Biochemist: The target is an AraC-type arabinose-binding/dimerisation domain-containing protein: MALIIKKESALAIDKKGVAMRIYNNKDQYSGASVVYQETQKGHFEEFYHSKSHFIYYIIEGNGIWYIDEQAYDVSGGDLIIIPPNSKFYYKGALKQICIVSPSWEPESEHHVRDIDWS

The starting binder is a nanobody: QVQLVESGGGLVQTGGSLRLSCAASGRIDDSYVMGWFRQAPGKEREFVSSIFLIFNRTFYANSVKGRFTISRDNAKNTVYLQMNSLKAEDTAVYYCAASDRFGGKYEEEEEYDYWGQGTQVTVSS

The two are predicted to dock like this:
């Protein structure tokens, strides 16, 4: 049976500089979580996930992604695949889709540090 | 800042039930994890239960699993701990705690930045 999740049903949160629309949880679909994201300055937290890959498709914008201490320039149309246990954060003005596979669990996400942009 | 106030503690006989409440003042949203810890006299404070408010994902210490239930009331900014089938070893001061970080360290008290003053639960034989 197909699952249709309207954007008005998505859970909207703002976390560490990123506005997020979270479309599903693992109980609805365990293969992946899909999140639309917008930010004006970036993600103000370095973190990693111990279980899941984070896949970002950049819809538009420009940013710098810091993954395992290395910097990568990204722009619209780019795809970023981050394996479990890789620490990352990013900055820039971005609109993006984040896919977390297998589906995201809050207990498997691990804070490393807050990022100060000042 | 978040302030937490526990209520609902008291004296109950073995096998009885109590419901603890933790009312939060200030901003609590789905990005928070909330938990219950307890401290018996002469012992270190120990994990009881937690709820990640995002999707109401819950976890329990083995000693309370099946007897205690953590839940939330979004409209009242309140988290509850329903305690059933109480035993003498459940006697303790129960503390509510909160953090704005996700993580697998939800059993560790260092993960939580905000704490209530505690409410006494005494289970008599």
């Amino acid at each position: 049976m197909a699952l249709i999740i309207k954007k008005e049903s998505a859970l909207a949160i703002d976390k560490k500089g990123v506005a997020m629309r979270i479309y599903n949880n693992k109980d609805q679909y365990s293969g992946a979580s899909v999140v639309y994201q917008e930010t004006q300055k970036g993600h103000f937290e370095e973190f990693y996930h111990s279980k899941s890959h984070f896949i970002y498709y950049i819809i538009e914008g420009n940013g710098i992604w810091y993954i395992d201490e290395q910097a990568y320039d990204v722009s619209g149309g780019d795809l970023i695949i981050i394996p479990p246990n890789s620490k990352f954060y990013y900055k820039g003005a971005l609109k993006q889709i984040c896919i977390v596979s297998p589906s995201w669990e809050p207990e498997s996400e691990h804070h490393v540090r807050d990022i100060d942009w000042s | 800042q978040v302030q937490l106030v526990e209520s609902g503690g008291g004296l109950v006989q073995t096998g009885g039930s109590l419901r603890l409440s933790c009312a939060a003042s200030g901003r609590i949203d789905d990005s928070y994890v909330m938990g219950w810890f307890r401290q018996a006299p002469g012992k270190e404070r120990e994990f009881v239960s937690s709820i990640f408010l995002i999707f109401n994902r819950t976890f329990y210490a083995n000693s309370v699993k099946g007897r205690f239930t953590i839940s939330r009331d979004n409209a009242k900014n309140t988290v509850y701990l329903q305690m059933n089938s109480l035993k003498a070893e459940d006697t303790a001061v129960y503390y509510c705690a909160a953090s704005d970080r996700f993580g697998g360290k939800y059993e560790e008290e260092e993960e939580y930045d905000y704490w209530g003053q505690g409410t006494q639960v005494t289970v008599s034989s």

Where do they meet?

Structural biologist: The site includes the target's Leu11, Ile13 to Lys16, Asn25 and Lys26, along with Trp104, helical Pro106 and Glu107, and the strand from Glu109 to His111. All three nanobody CDR loops reach it. Numbering is sequential along each chain, with no antibody scheme. Every structure and binding effect we discuss is computed, not measured.

Biochemist: What happens with phenylalanine 102 to glutamate and glycine 103 to histidine, in CDR3?

Structural biologist: Phe102 lies against the target's Lys15, Trp104, Pro106 and Glu109, while Gly103 makes backbone hydrogen bonds with Pro106 and Glu109. Predicted binding is greatly reduced, with no reliable placement of the binder. A new charge beside the target's Glu109 and bulk at a close backbone contact could each be responsible.

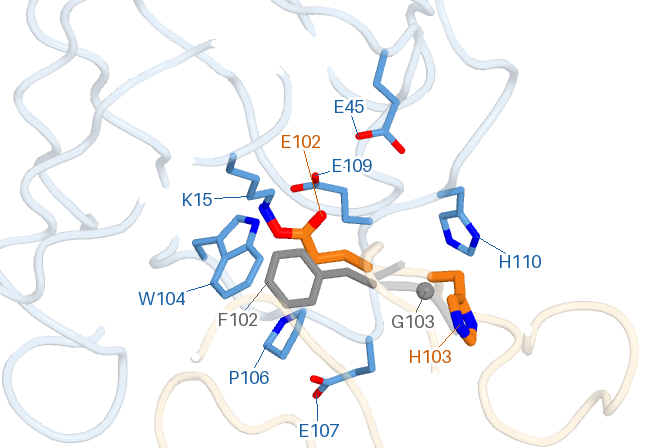
Phenylalanine 102 to glutamate and glycine 103 to histidine near target Trp104, Pro106 and Glu109, with old side chains gray, new ones orange and target residues blue. Only one of the repeated predictions is pictured each time, with dashes for its possible hydrogen bonds; the discussion ignores those that don't recur across predictions.

Biochemist: And phenylalanine 52 to alanine with glycine 104 to tyrosine?

Structural biologist: Phe52, in CDR2, covers the target's Pro106 and Glu107, and Gly104 bonds to Glu107 backbone to backbone. The pair gives a large predicted loss and an uncertain pose. Alanine probably uncovers the proline, while tyrosine may crowd the loop.

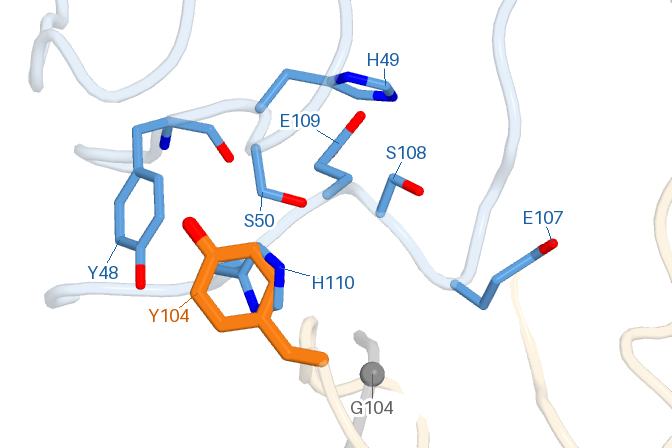
Glycine 104 to tyrosine, laid onto the earlier pose, near target Glu107 to His110.

Biochemist: How about phenylalanine 55 to tyrosine, arginine 57 to leucine and tyrosine 106 to arginine?

Structural biologist: Phe55 touches the target's Leu11 and Asn25. Arg57 meets Pro106 and forms a salt bridge with Glu107, though it sits near the like-charged Lys26. The binder's Tyr106 also rests on Glu107. This design is predicted to bind far worse and has no dependable pose. Leucine cannot keep the salt bridge, which may contribute.

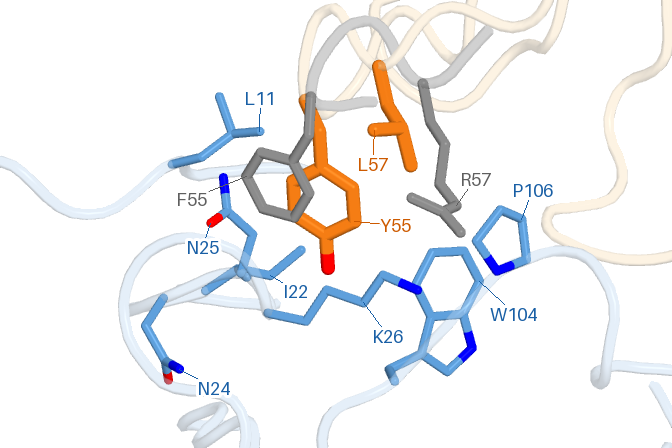
Phenylalanine 55 to tyrosine and arginine 57 to leucine near target Leu11, Asn25 and Lys26.

Biochemist: In CDR1, what about aspartate 30 to leucine and serine 31 to asparagine?

Structural biologist: Asp30 sits against the target's Leu11, and Ser31 only grazes Lys15. Predicted binding is improved, and this becomes the working design. Leu30 reaches both Leu11 and Ile13, while Asn31 hydrogen-bonds to the backbone of Asp14 and leans on Lys15. The binder's Phe55 also picks up target Trp104. Leucine likely suits that hydrophobic patch better than a carboxylate, and asparagine reaches farther than serine, but the two share the credit.

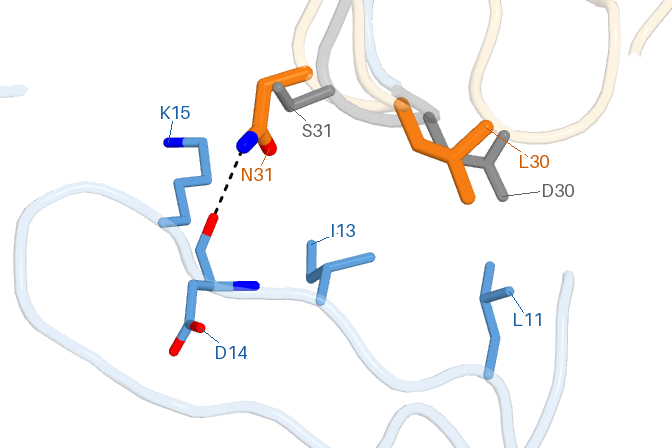
Aspartate 30 to leucine and serine 31 to asparagine beside target Leu11, Ile13, Asp14 and Lys15.

Biochemist: From there, what do lysine 105 to serine, tyrosine 106 to asparagine and glutamate 107 to tyrosine do?

Structural biologist: Of these CDR3 residues, only Tyr106 has a steady contact, with the target's Glu107. The modelled interaction gets much weaker, and no clear pose emerges. The lost ring or an altered loop shape might matter, but this design cannot separate them.

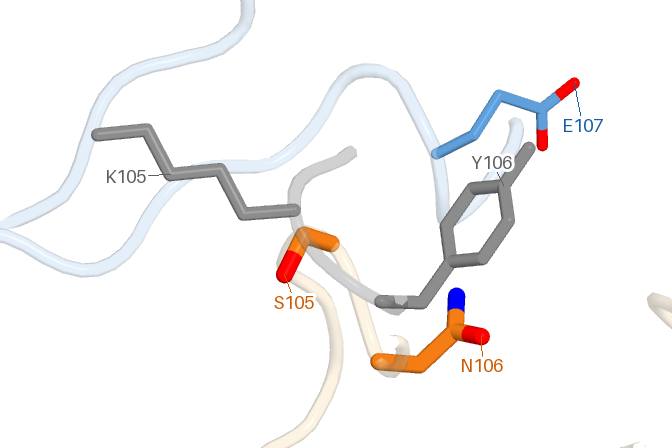
Tyrosine 106 to asparagine and lysine 105 to serine near target Glu107.

Biochemist: Take leucine 30 to tyrosine, aspartate 100 to glutamate and arginine 101 to leucine.

Structural biologist: Leu30 covers the target's Leu11 and Ile13, Asp100 now just brushes Lys16, and Arg101 lies against His111. These mutations are expected to hurt badly, leaving the binder's position unresolved. Tyrosine may be too bulky for the patch, or the CDR3 changes may disturb that loop.

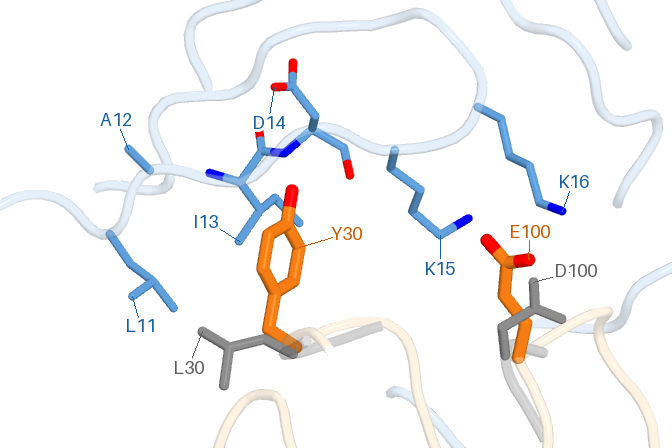
Leucine 30 to tyrosine and aspartate 100 to glutamate, laid onto the earlier pose, near target Leu11 to Lys16.

Biochemist: What of asparagine 31 to arginine, phenylalanine 55 to proline and phenylalanine 102 to tyrosine?

Structural biologist: Asn31 bonds to the target's Asp14, Phe55 touches Leu11, Asn25 and Trp104, and Phe102 fills the space by Trp104 and Pro106. There is a large predicted loss, without a trustworthy pose. Arginine would bring positive charge near the target's Lys15, and proline could distort CDR2, so the added hydroxyl at 102 cannot be judged alone.

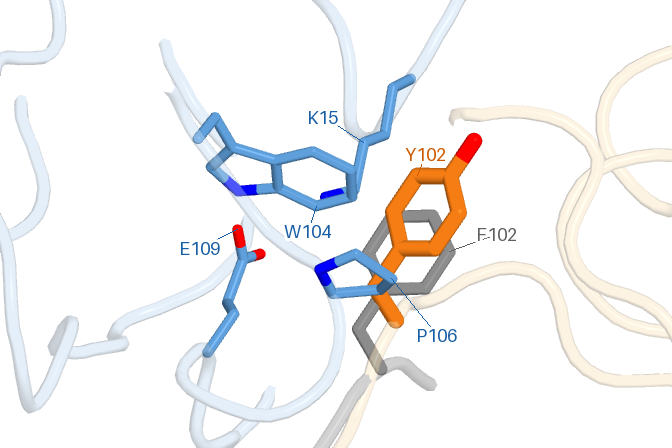
Phenylalanine 102 to tyrosine among target Lys15, Trp104, Pro106 and Glu109.

Biochemist: Suppose we combine phenylalanine 52 to aspartate, phenylalanine 55 to tyrosine and tyrosine 106 to arginine.

Structural biologist: The rings at 52 and 106 both meet the target's Glu107, and Phe55 lies by Leu11 and Trp104. Predicted binding is sharply reduced, and the binder finds no settled position. Aspartate would replace a ring covering target Pro106 with a negative charge near Glu107, plausibly a poor trade.

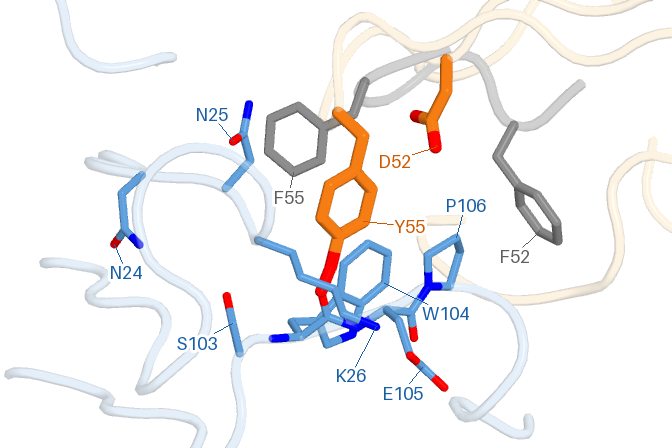
Phenylalanine 55 to tyrosine and phenylalanine 52 to aspartate near target Asn25, Trp104 and Pro106.

Biochemist: And leucine 30 to threonine, glycine 103 to leucine and tyrosine 106 to asparagine?

Structural biologist: Leu30 sits on the target's Leu11 and Ile13, Gly103 bonds to the backbone of Pro106 and Glu109, and Tyr106 touches Glu107. The design is predicted to bind much worse, with its pose in doubt. Threonine offers less hydrophobic surface, and leucine at 103 may obstruct the backbone's approach.

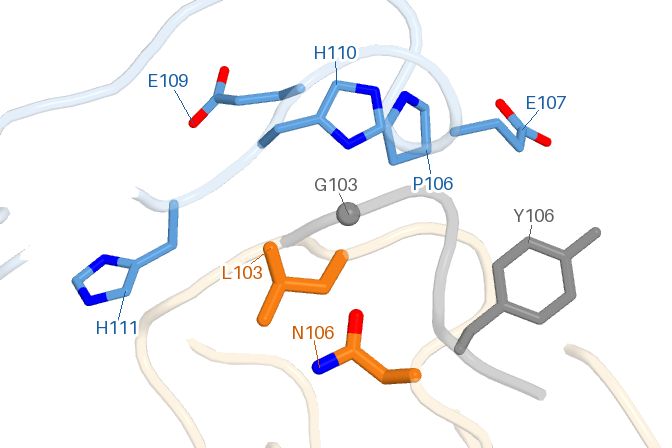
Glycine 103 to leucine and tyrosine 106 to asparagine near target Pro106, Glu107 and Glu109.

Biochemist: How do phenylalanine 52 to lysine, phenylalanine 59 to arginine and tyrosine 106 to histidine fare?

Structural biologist: All three original rings contact the target's Glu107, and Phe52 also meets Pro106. The modelled interaction gets far weaker, with no convincing arrangement. Positive charges near a glutamate sound attractive, but they apparently cannot replace the packing of these rings.

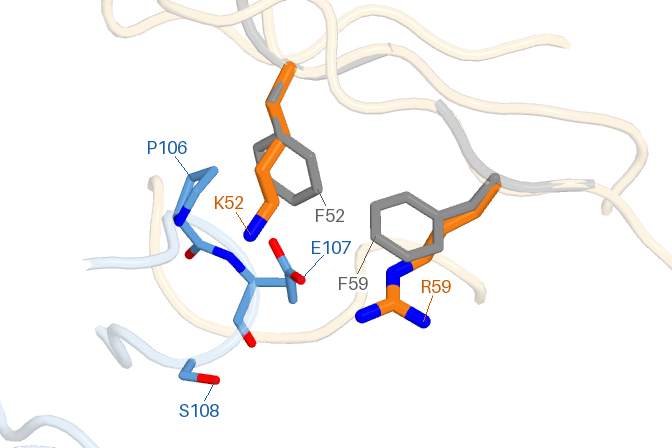
Phenylalanine 52 to lysine and phenylalanine 59 to arginine, laid onto the earlier pose, near target Pro106 and Glu107.

Biochemist: What about just lysine 105 to serine and glutamate 107 to tyrosine?

Structural biologist: Neither binder residue touches the target steadily. The result is a large predicted loss and no firm pose. The earlier design containing this pair therefore did not need its Tyr106 mutation to lose that much. Contacts do not explain this, though CDR3 may change shape.

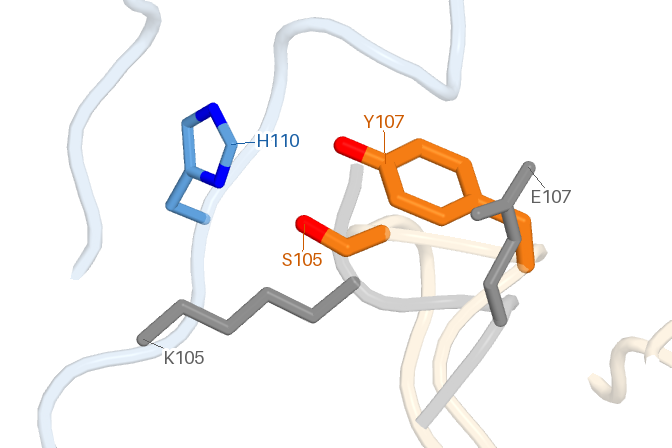
Lysine 105 to serine and glutamate 107 to tyrosine near target His110.

Biochemist: And lysine 105 to serine with glutamate 111 to aspartate?

Structural biologist: The binder's Glu111, like Lys105, has no lasting target contact. Predicted binding is reduced. The new residues stay clear of the target too, but Gly103 loses its backbone bond to target Pro106, and Gly104 its bond to Glu107. Phe102 gains one with target His111, and Asn31 reaches Ile13. The mutations seem to act indirectly, by shifting the loop.

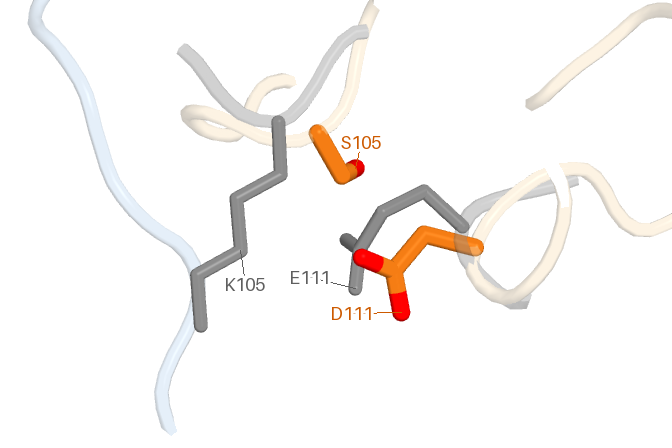
Lysine 105 to serine and glutamate 111 to aspartate, with no target residue close enough to draw.

Biochemist: What comes of asparagine 31 to glutamine, phenylalanine 55 to alanine and phenylalanine 102 to leucine?

Structural biologist: Asn31 holds the target's Asp14 and Lys15, while the two rings flank Trp104. The set is expected to hurt considerably. Gln31 makes no steady contact, Ala55 touches target Pro106 in place of its former partners, and Leu102 loses Pro106. The binder's Tyr32 gains Lys15 and Ile54 moves from Leu11 to Ile13, but Leu30 leaves both. Smaller side chains and a lost hydrogen bond probably let the binder slip.

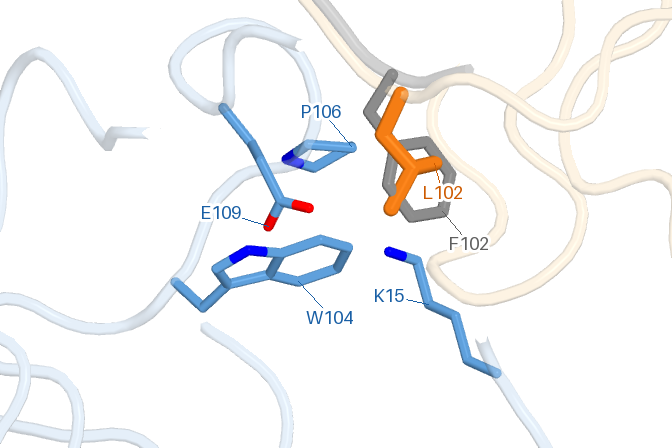
Phenylalanine 102 to leucine among target Lys15, Trp104, Pro106 and Glu109.

Biochemist: How about lysine 105 to serine with tyrosine 106 to asparagine?

Structural biologist: Only the tyrosine has a regular partner, the target's Glu107. This design is predicted to bind worse. Neither replacement holds a contact, and Gly104 loses its backbone bond to that glutamate, seemingly without compensation. The predicted loss was larger when the binder's Glu107 was also tyrosine, which counts against that mutation.

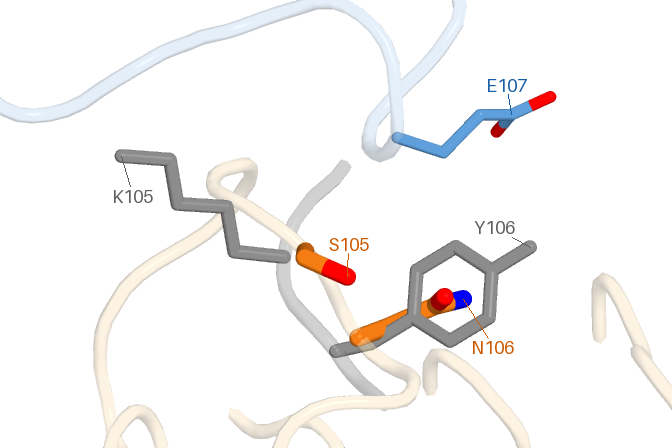
Tyrosine 106 to asparagine and lysine 105 to serine beside target Glu107.

Biochemist: Consider asparagine 31 to leucine, glycine 103 to aspartate and glycine 104 to serine.

Structural biologist: All three original residues hydrogen-bond to target backbone: Asn31 at Asp14, the glycines at Pro106, Glu107 and Glu109. Predicted binding is heavily reduced, and the placement is unreliable. Leucine's side chain cannot hydrogen-bond, and the loop may need glycine's small size and flexibility.

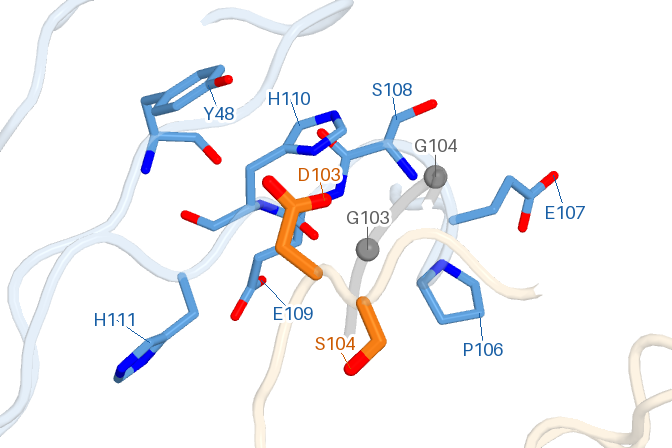
Glycine 103 to aspartate and glycine 104 to serine, laid onto the earlier pose, near target Pro106 to His111.

Biochemist: And phenylalanine 52 to leucine with phenylalanine 102 to serine?

Structural biologist: Both rings press against the target's Pro106, and Phe102 also meets Trp104. The modelled interaction gets much weaker, with no well-defined pose. Aromatic faces pack well against proline, and these smaller residues probably leave it poorly covered.

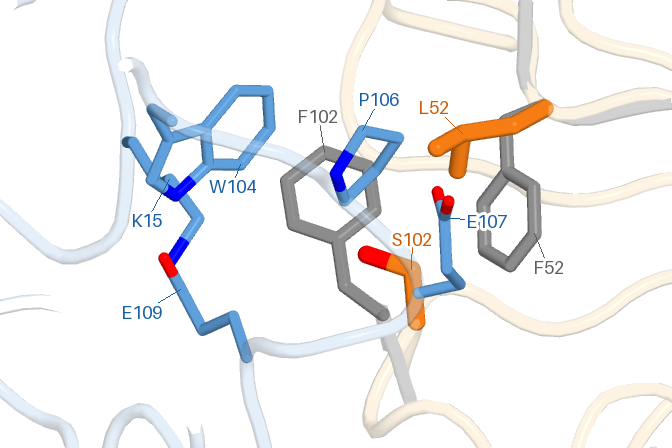
Phenylalanine 102 to serine and phenylalanine 52 to leucine, laid onto the earlier pose, near target Trp104 and Pro106.

Biochemist: What about lysine 105 to serine, tyrosine 106 to asparagine and glutamate 111 to aspartate together?

Structural biologist: Again, only Tyr106 has a steady contact, with the target's Glu107. The combination gives a predicted gain and becomes the working design. Ser105 skims that glutamate, while Asn106 and Asp111 hold no contact. Gly103 gives up its backbone bonds and Phe102 leaves target Lys15, but Phe102 now bonds to the backbone of His111, and Gly104 hydrogen-bonds with Glu109 and His110. CDR3 appears to pair with the target's strand in a new way. Both pairs tried from this trio were predicted losses, so the effect seems to depend on the combination.

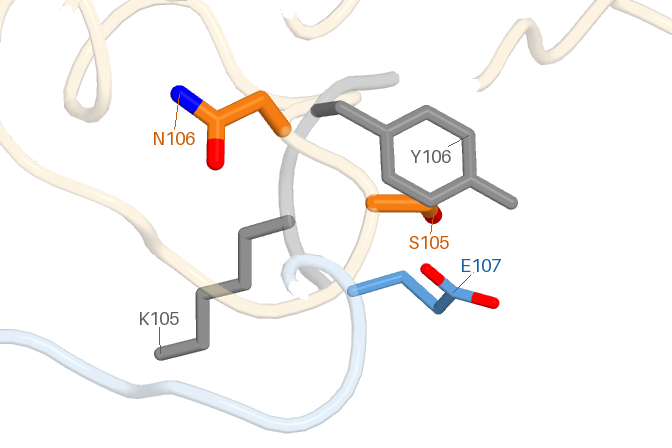
Tyrosine 106 to asparagine and lysine 105 to serine next to target Glu107.

Biochemist: On that background, what do phenylalanine 52 to serine, isoleucine 54 to tyrosine and phenylalanine 102 to glutamine do?

Structural biologist: Phe52 covers the target's Pro106 and Glu107, Ile54 touches Leu11 and Trp104, and Phe102 lies against Trp104, Pro106 and Glu109. The design is predicted to bind far worse, with no credible pose. Polar replacements likely strip the hydrophobic cover from the proline, and tyrosine may not fit where isoleucine does.

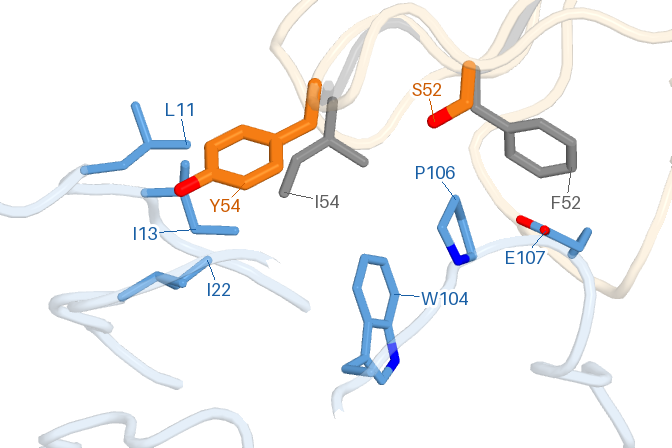
Isoleucine 54 to tyrosine and phenylalanine 52 to serine, laid onto the earlier pose, near target Leu11, Trp104 and Pro106.

Biochemist: Which design is best overall?

Structural biologist: The one carrying Leu30, Asn31, Ser105, Asn106 and Asp111. It is predicted to bind far better than the start, though its modelled interface is only moderately certain. Its sequence is: QVQLVESGGGLVQTGGSLRLSCAASGRIDLNYVMGWFRQAPGKEREFVSSIFLIFNRTFYANSVKGRFTISRDNAKNTVYLQMNSLKAEDTAVYYCAASDRFGGSNEEEEDYDYWGQGTQVTVSS

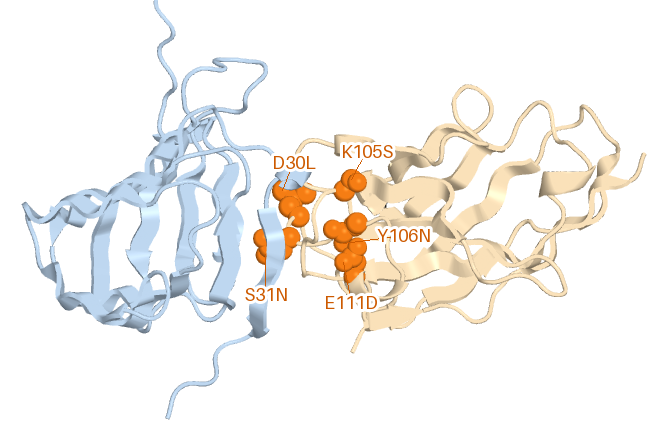
The whole final complex, with the target pale blue, the binder pale orange and side chains that differ from the start as orange spheres.

Biochemist: So what does this target want from a binder?

Structural biologist: The predictions favor hydrophobic cover over the target's Leu11, Ile13, Trp104 and Pro106, supplied by Leu30, Ile54 and phenylalanines at 52, 55 and 102. Around it, the binder's Asn31 bonds to the backbone of Asp14, Asp100 forms a salt bridge with Lys16, and Arg101 rests on His111. Target Glu107 takes a salt bridge from Arg57 and packing from Phe59.

They also favor glycines at 103 and 104, which probably let CDR3 approach the target's Glu109 to His111 strand, with Ser105, Asn106 and Asp111 introduced as a set. They disfavor designs that shrink those phenylalanines or make them polar, add side chains at the glycines, or put tyrosine at binder position 107. Since the mutations came in groups, the evidence is firmer for these combinations than for any single residue.